# Engineering an antibody against a bacterial DUF6883 protein

The target is a bacterial protein containing a DUF6883 domain. Its binding site is formed largely by loops, with neighbouring helices and strands.

Target sequence: MYSIISTQNSCHEPMAFLAQDAIIAEEKLTKYLLVPLPKDDKSKFLARAGYTLDNWQQLEQDLRTQVLTQPAEQIEITRYGQKYAIRACLRGINGVELNILTIWIVANNTTKFVTLVPDQGGNL

Starting antibody Fv: VH: QVQLQESGPGLVKPSQTLSLTCSFSGFSLTTRSPGVGWIRQPSGKGLEWLAYIFSRDLKSYNPSLKSRLTISKDTSKNQVSLKITSVTAADTAVYFCARLLRGQFDYWGQGTLVTVSS VL: DIQMTQSTSSLSASVGDRVTITCRASQRVSKNLAWYQQKPGKAVKLLIYYADYLQSGVPSRFSGSGSGTDYTLTISSLQQEDFATYFCQQGFTANLTFGQGTKLEIK

Modelled complex:
Amino acid sequence: MYSIISTQNSCHEPMAFLAQDAIIAEEKLTKYLLVPLPKDDKSKFLARAGYTLDNWQQLEQDLRTQVLTQPAEQIEITRYGQKYAIRACLRGINGVELNILTIWIVANNTTKFVTLVPDQGGNL
Amino acid sequence: QVQLQESGPGLVKPSQTLSLTCSFSGFSLTTRSPGVGWIRQPSGKGLEWLAYIFSRDLKSYNPSLKSRLTISKDTSKNQVSLKITSVTAADTAVYFCARLLRGQFDYWGQGTLVTVSS
Amino acid sequence: DIQMTQSTSSLSASVGDRVTITCRASQRVSKNLAWYQQKPGKAVKLLIYYADYLQSGVPSRFSGSGSGTDYTLTISSLQQEDFATYFCQQGFTANLTFGQGTKLEIK
Repeated sequence: MYSIISTQNSCHEPMAFLAQDAIIAEEKLTKYLLVPLPKDDKSKFLARAGYTLDNWQQLEQDLRTQVLTQPAEQIEITRYGQKYAIRACLRGINGVELNILTIWIVANNTTKFVTLVPDQGGNL
Repeated sequence: QVQLQESGPGLVKPSQTLSLTCSFSGFSLTTRSPGVGWIRQPSGKGLEWLAYIFSRDLKSYNPSLKSRLTISKDTSKNQVSLKITSVTAADTAVYFCARLLRGQFDYWGQGTLVTVSS
Repeated sequence: DIQMTQSTSSLSASVGDRVTITCRASQRVSKNLAWYQQKPGKAVKLLIYYADYLQSGVPSRFSGSGSGTDYTLTISSLQQEDFATYFCQQGFTANLTFGQGTKLEIK
């Protein structure tokens, strides 16, 4: 007989505010997020909010103003640095809002954008 | 115009629970919004951060006080509340609420004095 | 936890002086550093955010600088209304911490 007495998730306690000048590499936007891919394609999801290759700078701006401004949840340490997740409601160019989970990595006093996925509301 | 206003009991007896309310206008707690935090200042002393909350119920507490603190929100009323249990004279301070954005407090309330005395 | 140290608790200066207030973090805070002004009996006012950005409505005589663990607030020409206590605050970690404050007294 097993018991589910505690549902506390300690990963919700350690939070941080990531660097405002975090690196969002242009190629993450122009060669990954906004490009149709045979697998892990994000472009159709982002297009629902009006993001395309033609306006990739607006996606970068919106990640900085709508996502980096939110607290980040610490998730795990890796050999590349400390990973953080930011959950946000991203309002796109056409006014459509997307629930997203963004992943960032912090190493050597540098914060870098890793990826984004639709936010399913689950635990990290 | 962003405005925040604290309200509290003024006087609280030792061992009781201190309850504070922050009422704000000029912004709402939406999923993209800034957060709200609480800071206190004992007379003649520095500033001490207590807690903050965001619209997605993302909360953080000062670790030295965490067991005594509870922060909550009422989004429909544009209010954030803070409770501090088991107060002592060390909890006598001016209490501020402030809007939190990118880890910085850009707009502050006027503060409300709370005195813990027998 | 990141400790913020303002080594000078009180500083006297005259109107027109250039004033520098320092703040040291016990760890790197990645320029997530704010400066606040508090006048007696008044709400606290944000002056500088992200180490060196001037908050809207703050006079240009205020400036911030620094990186890593060492940060400064500079008032280029002190005015009578700048008599106040100044606090630094790191916003990098979830446990937000303030410096002890530097009281600026006008001679």

Antibody residues are marked HC (heavy chain) or LC (light chain) and numbered sequentially along each chain; unmarked residues belong to the target. All structures and outcomes here are computed predictions, plausible but untested by experiment.

## Step 1: LC N32F and LC F92L

LC Asn32 hydrogen-bonds to the backbone of target Phe17, and LC Phe92 pairs with it backbone to backbone. With both mutated, predicted affinity is much lower than for the starting design, which remains the current lead.

No reliable binding pose emerges. Phenylalanine cannot replace the asparagine's hydrogen bond and may crowd the loop, but either mutation could be responsible.

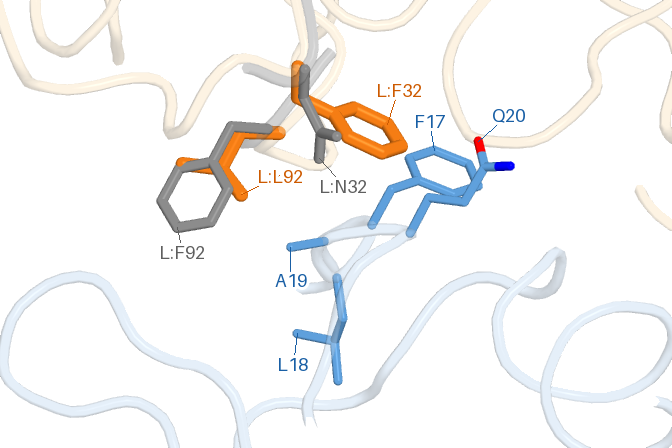
LC N32F and LC F92L beside target Phe17 to Gln20, with old side chains gray, new ones orange and target residues blue. Dashes in these pictures mark polar contacts in a single prediction; only those that persist from model to model count as bonds in the text.

## Step 2: HC Y52L and HC S60K

HC Tyr52 rests against Met15 and Phe17, while HC Ser60 only grazes Met15. The pair is predicted to diminish binding.

The new contacts are uncertain; leucine may cover this hydrophobic patch less well than an aromatic ring, or lysine may fit poorly.

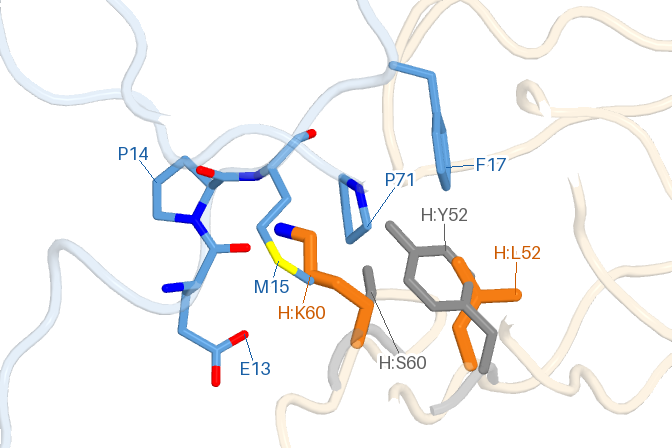
HC Y52L and HC S60K, overlaid on the earlier pose, near target Met15, Phe17 and Pro71.

## Step 3: HC S33G

HC Ser33 hydrogen-bonds through its backbone to Gln70. Glycine leaves predicted affinity essentially unchanged and is not kept.

HC Gly33 brushes Thr65, Gln66, Thr69 and Gln70. HC Arg102 gains a backbone hydrogen bond with Thr69 while HC Arg32 loses its salt bridge to Glu97, so gains and losses may cancel.

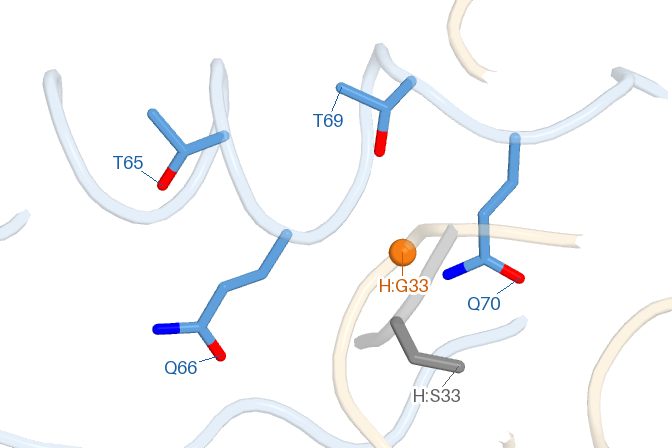
HC S33G in the new pose, near target Thr65, Gln66, Thr69 and Gln70.

## Step 4: HC T31P and HC R102E

HC Thr31 contacts Cys89, and HC Arg102 lies against Gln20 and Thr69. Predicted affinity is far lower for this variant.

It cannot be placed with confidence. Proline might distort CDR-H1, or the charge reversal might disfavor CDR-H3's approach.

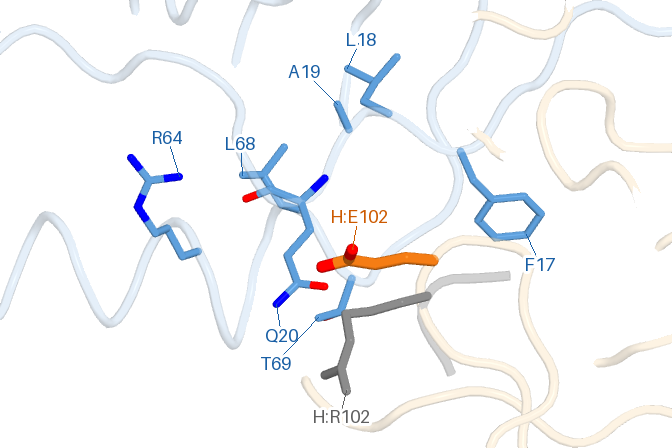
HC R102E near target Gln20, Leu68 and Thr69.

## Step 5: HC S33D and HC R56P

HC Ser33 bonds to Gln70; HC Arg56 forms a salt bridge with Asp119 while lying against the like-charged Arg87. These mutations are predicted to diminish binding sharply.

The geometry is unresolved, but proline cannot make that salt bridge, and aspartate may be poorly accommodated near Gln70.

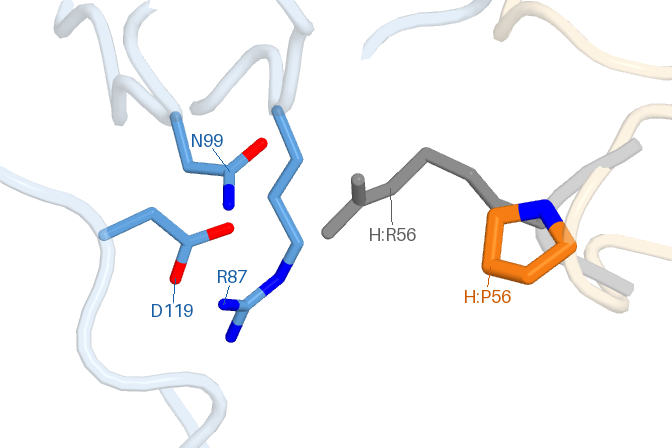
HC R56P, overlaid on the earlier pose, near target Arg87, Asn99 and Asp119.

## Step 6: HC L58N and LC R28S

HC Leu58 touches Pro71, and LC Arg28 touches Asn109. Predicted affinity is about the same, so the current lead stands.

HC Asn58 still meets Pro71, whereas LC Ser28 has no stable partner. CDR-L3 loses its backbone bonds to Met15 and Phe17, perhaps offset by new contacts from LC Asp1 to Glu13 and LC Phe92 to Met15.

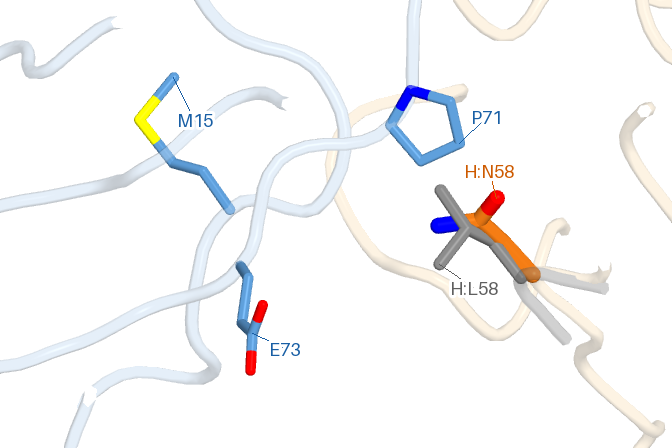
HC L58N near target Met15, Pro71 and Glu73.

## Step 7: HC R32K and LC N32M

HC Arg32 lies against Gln66, Cys89 and Arg91, bonds through its backbone to Gln70, and pairs with Glu97. LC Asn32 bonds to Phe17. With lysine and methionine, predicted affinity is lower.

Without a dependable pose, the cause is unclear: lysine keeps the charge but offers fewer hydrogen bonds, and methionine lacks asparagine's amide.

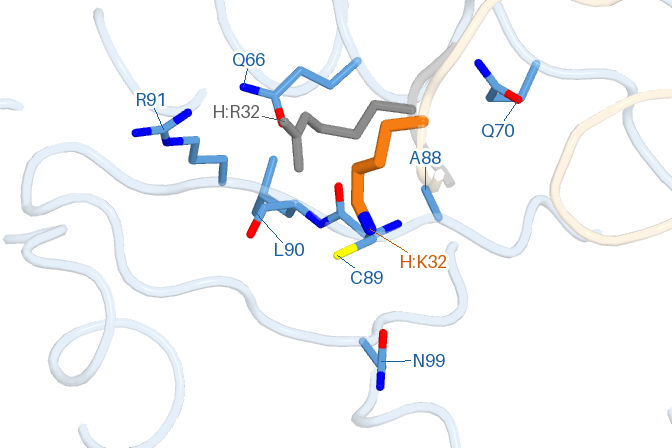
HC R32K, overlaid on the earlier pose, near target Gln66, Cys89 and Arg91.

## Step 8: HC R102L

HC Arg102, which contacts Gln20 and Thr69, now changes alone. Leucine is predicted to diminish binding.

Its placement is uncertain, but a branched hydrocarbon plausibly suits these polar neighbours poorly.

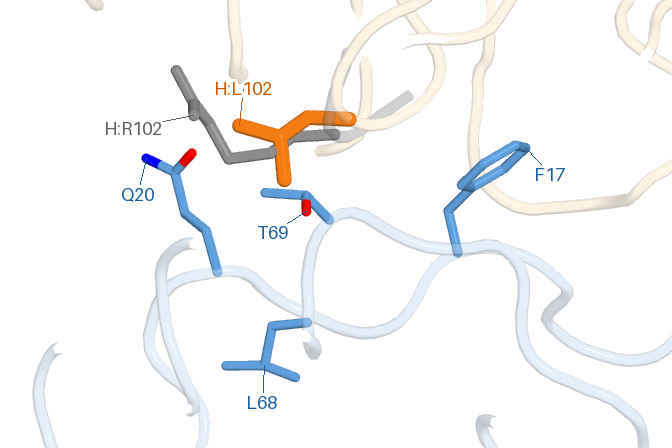
HC R102L near target Phe17, Gln20, Leu68 and Thr69.

## Step 9: HC F54L and HC R56E

HC Phe54 sits against Phe17 and Pro71, and HC Arg56 pairs with Asp119. The double mutant has much lower predicted affinity.

No convincing complex results. Glutamate could repel Asp119, and leucine gives up aromatic packing; their shares cannot be separated.

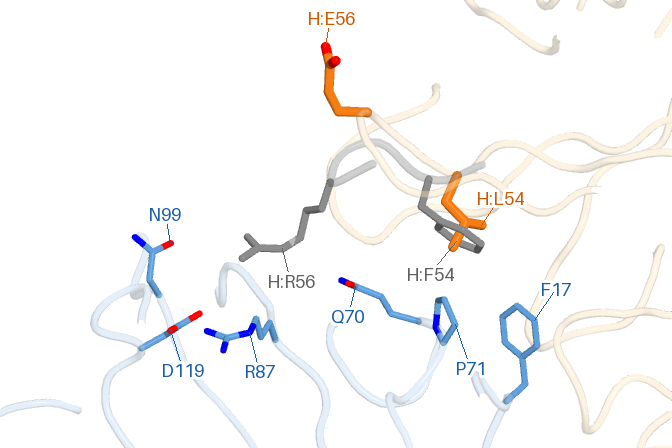
HC F54L and HC R56E near target Phe17, Pro71, Arg87 and Asp119.

## Step 10: HC R56Q and LC Y49N

Glutamine neutralizes HC Arg56, the partner of Asp119, while asparagine replaces framework residue LC Tyr49, which skims Gln20. Predicted affinity is far lower.

The pose is undetermined. Three different replacements of HC Arg56 now accompany large losses, suggesting that its salt bridge matters, although none is tested alone.

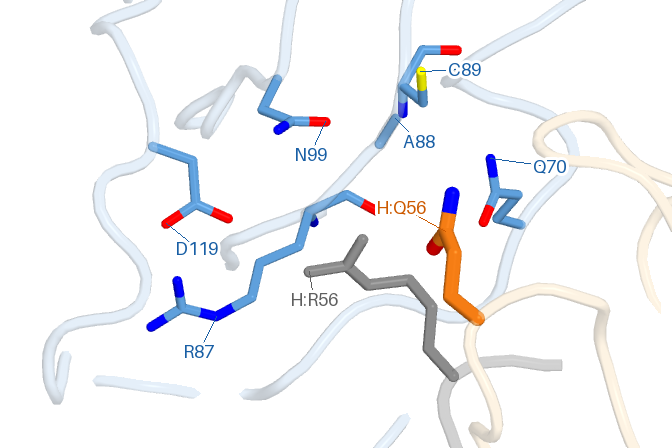
HC R56Q near target Arg87, Asn99 and Asp119.

## Step 11: LC G91M

LC Gly91, in CDR-L3, lightly touches Phe17. Methionine here is predicted to diminish binding greatly.

No trustworthy contacts can be assigned. Probably there is no room for a long side chain where both antibody chains close around Phe17.

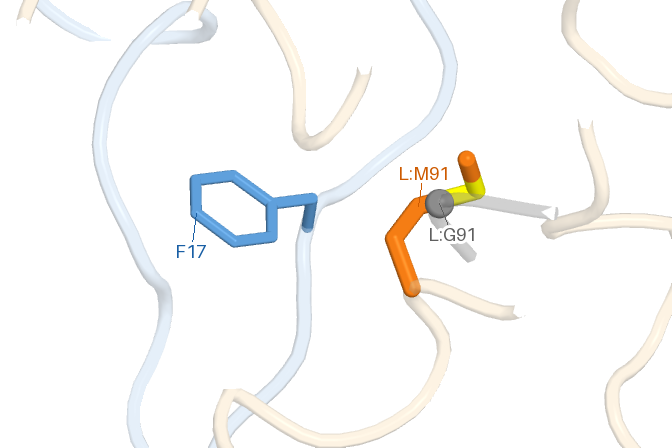
LC G91M beside target Phe17.

## Step 12: LC A94G

LC Ala94 rests on Met15 and shares a backbone hydrogen bond with it. Predicted affinity is higher with glycine, and this variant becomes the current lead.

The hydrogen bond survives without the packing, and HC Arg56 no longer presses against the like-charged Arg87. Glycine's flexibility may let the backbones pair with less strain, though the contacts do not establish this.

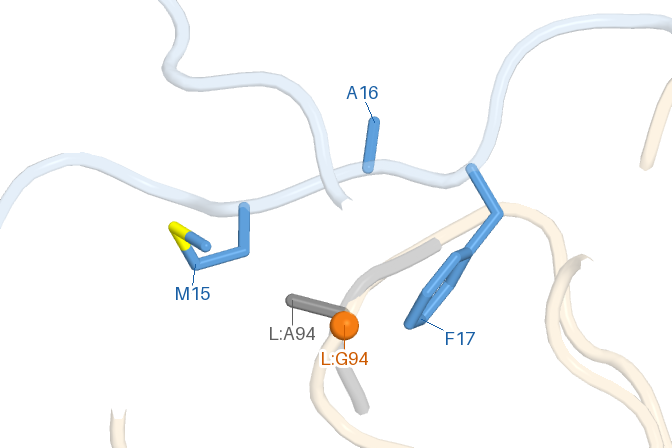
LC A94G beside target Met15, Ala16 and Phe17.

## Step 13: HC R32S and HC S33G

HC Arg32 pairs with Glu97 but sits close to the positive Arg91; both it and HC Ser33 make backbone bonds to Gln70. Together the mutations are predicted to boost binding greatly, and both join the current lead.

HC Ser32 nestles against Gln66, Ala88 and Cys89, hydrogen-bonding to the Cys89 backbone. The backbones of HC Gly33 and HC Arg102 bond to Thr69, although LC Asn32 and LC Ser30 lose their bonds to Phe17 and Asn109, respectively. Since HC S33G alone is neutral in step 3, the gain probably comes from HC R32S or the combination. Smaller residues may let CDR-H1 settle closer while relieving repulsion from Arg91.

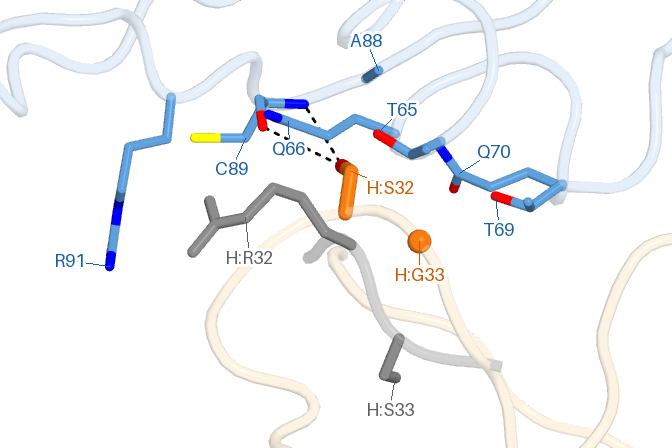
HC R32S and HC S33G near target Gln66, Thr69, Cys89 and Arg91.

## Step 14: HC R102S and LC Y53R

HC Arg102 contacts Gln20 and Thr69, with a backbone bond to the latter; LC Tyr53 has no consistent target contact. Predicted affinity is higher, and both mutations are carried forward.

HC Ser102 keeps the Gln20 contact and the backbone bond, while LC Arg53 just reaches Gln20 and Asp21. HC Gly33 gains a backbone bond with Gln66, and LC Asn32 regains its bond to Phe17. A small polar serine may fit where leucine does not, or the new arginine may attract Asp21; neither effect is isolated.

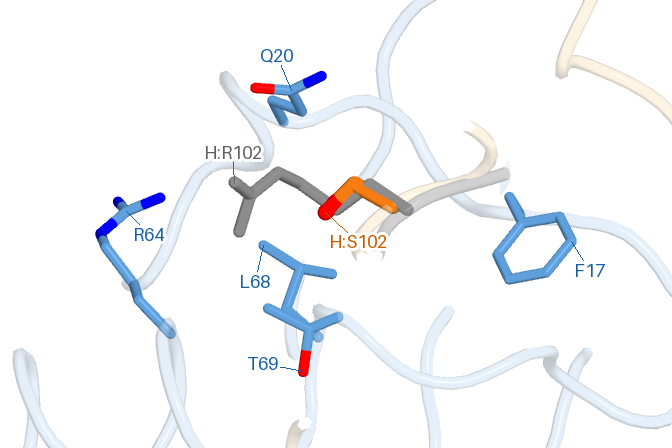
HC R102S near target Gln20, Leu68 and Thr69.

## Step 15: HC S32E

HC Ser32 touches Gln66, Ala88 and Cys89 and bonds to the Cys89 backbone. Glutamate is predicted to diminish binding, so serine stays.

HC Glu32 retains these contacts and adds a hydrogen bond to Gln70, so contacts do not explain the loss. Partly burying a charge may cost more than the bond returns.

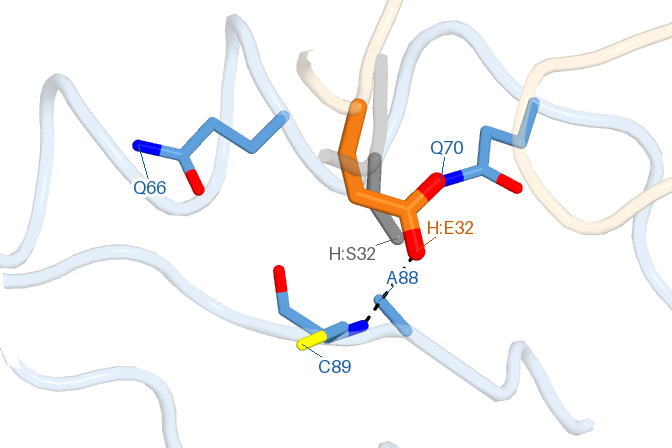
HC S32E near target Gln66, Gln70, Ala88 and Cys89.

## What this target wants from a binder

The best design comes from step 14 and carries HC R32S, HC S33G, HC R102S, LC Y53R and LC A94G. Its predicted affinity is much higher than the starting antibody's, and its interface is confidently modelled.

Final sequence: VH: QVQLQESGPGLVKPSQTLSLTCSFSGFSLTTSGPGVGWIRQPSGKGLEWLAYIFSRDLKSYNPSLKSRLTISKDTSKNQVSLKITSVTAADTAVYFCARLLSGQFDYWGQGTLVTVSS VL: DIQMTQSTSSLSASVGDRVTITCRASQRVSKNLAWYQQKPGKAVKLLIYYADRLQSGVPSRFSGSGSGTDYTLTISSLQQEDFATYFCQQGFTGNLTFGQGTKLEIK

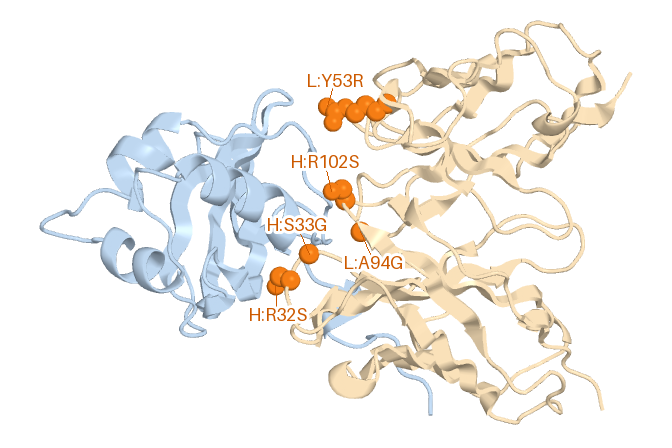
The final complex, with the target pale blue, the antibody pale orange and mutated side chains as orange spheres.

The predictions favor a hydrophobic cradle for target Phe17, built from HC Tyr52, HC Phe54, HC Leu100 and LC Leu96, with the two aromatic rings also covering Pro71. Around it, they favor backbone hydrogen bonds from LC Phe92 to Phe17, LC Gly94 to Met15, HC Gly33 to Gln66 and HC Ser102 to Thr69. Small, uncharged residues supply most of these, and HC Ser32 similarly suits the Cys89 backbone. Polar anchors complete the interface: HC Arg56 with Asp119, LC Tyr50 with Asp21, and LC Asn32 with the Phe17 backbone.

The clearest things to avoid are bulk at LC 91, leucine at HC 102 and glutamate at HC 32. On the weaker evidence of paired mutations, the predictions also favor preserving the positive charge at HC 56, the amide at LC 32 and the aromatic rings around Phe17.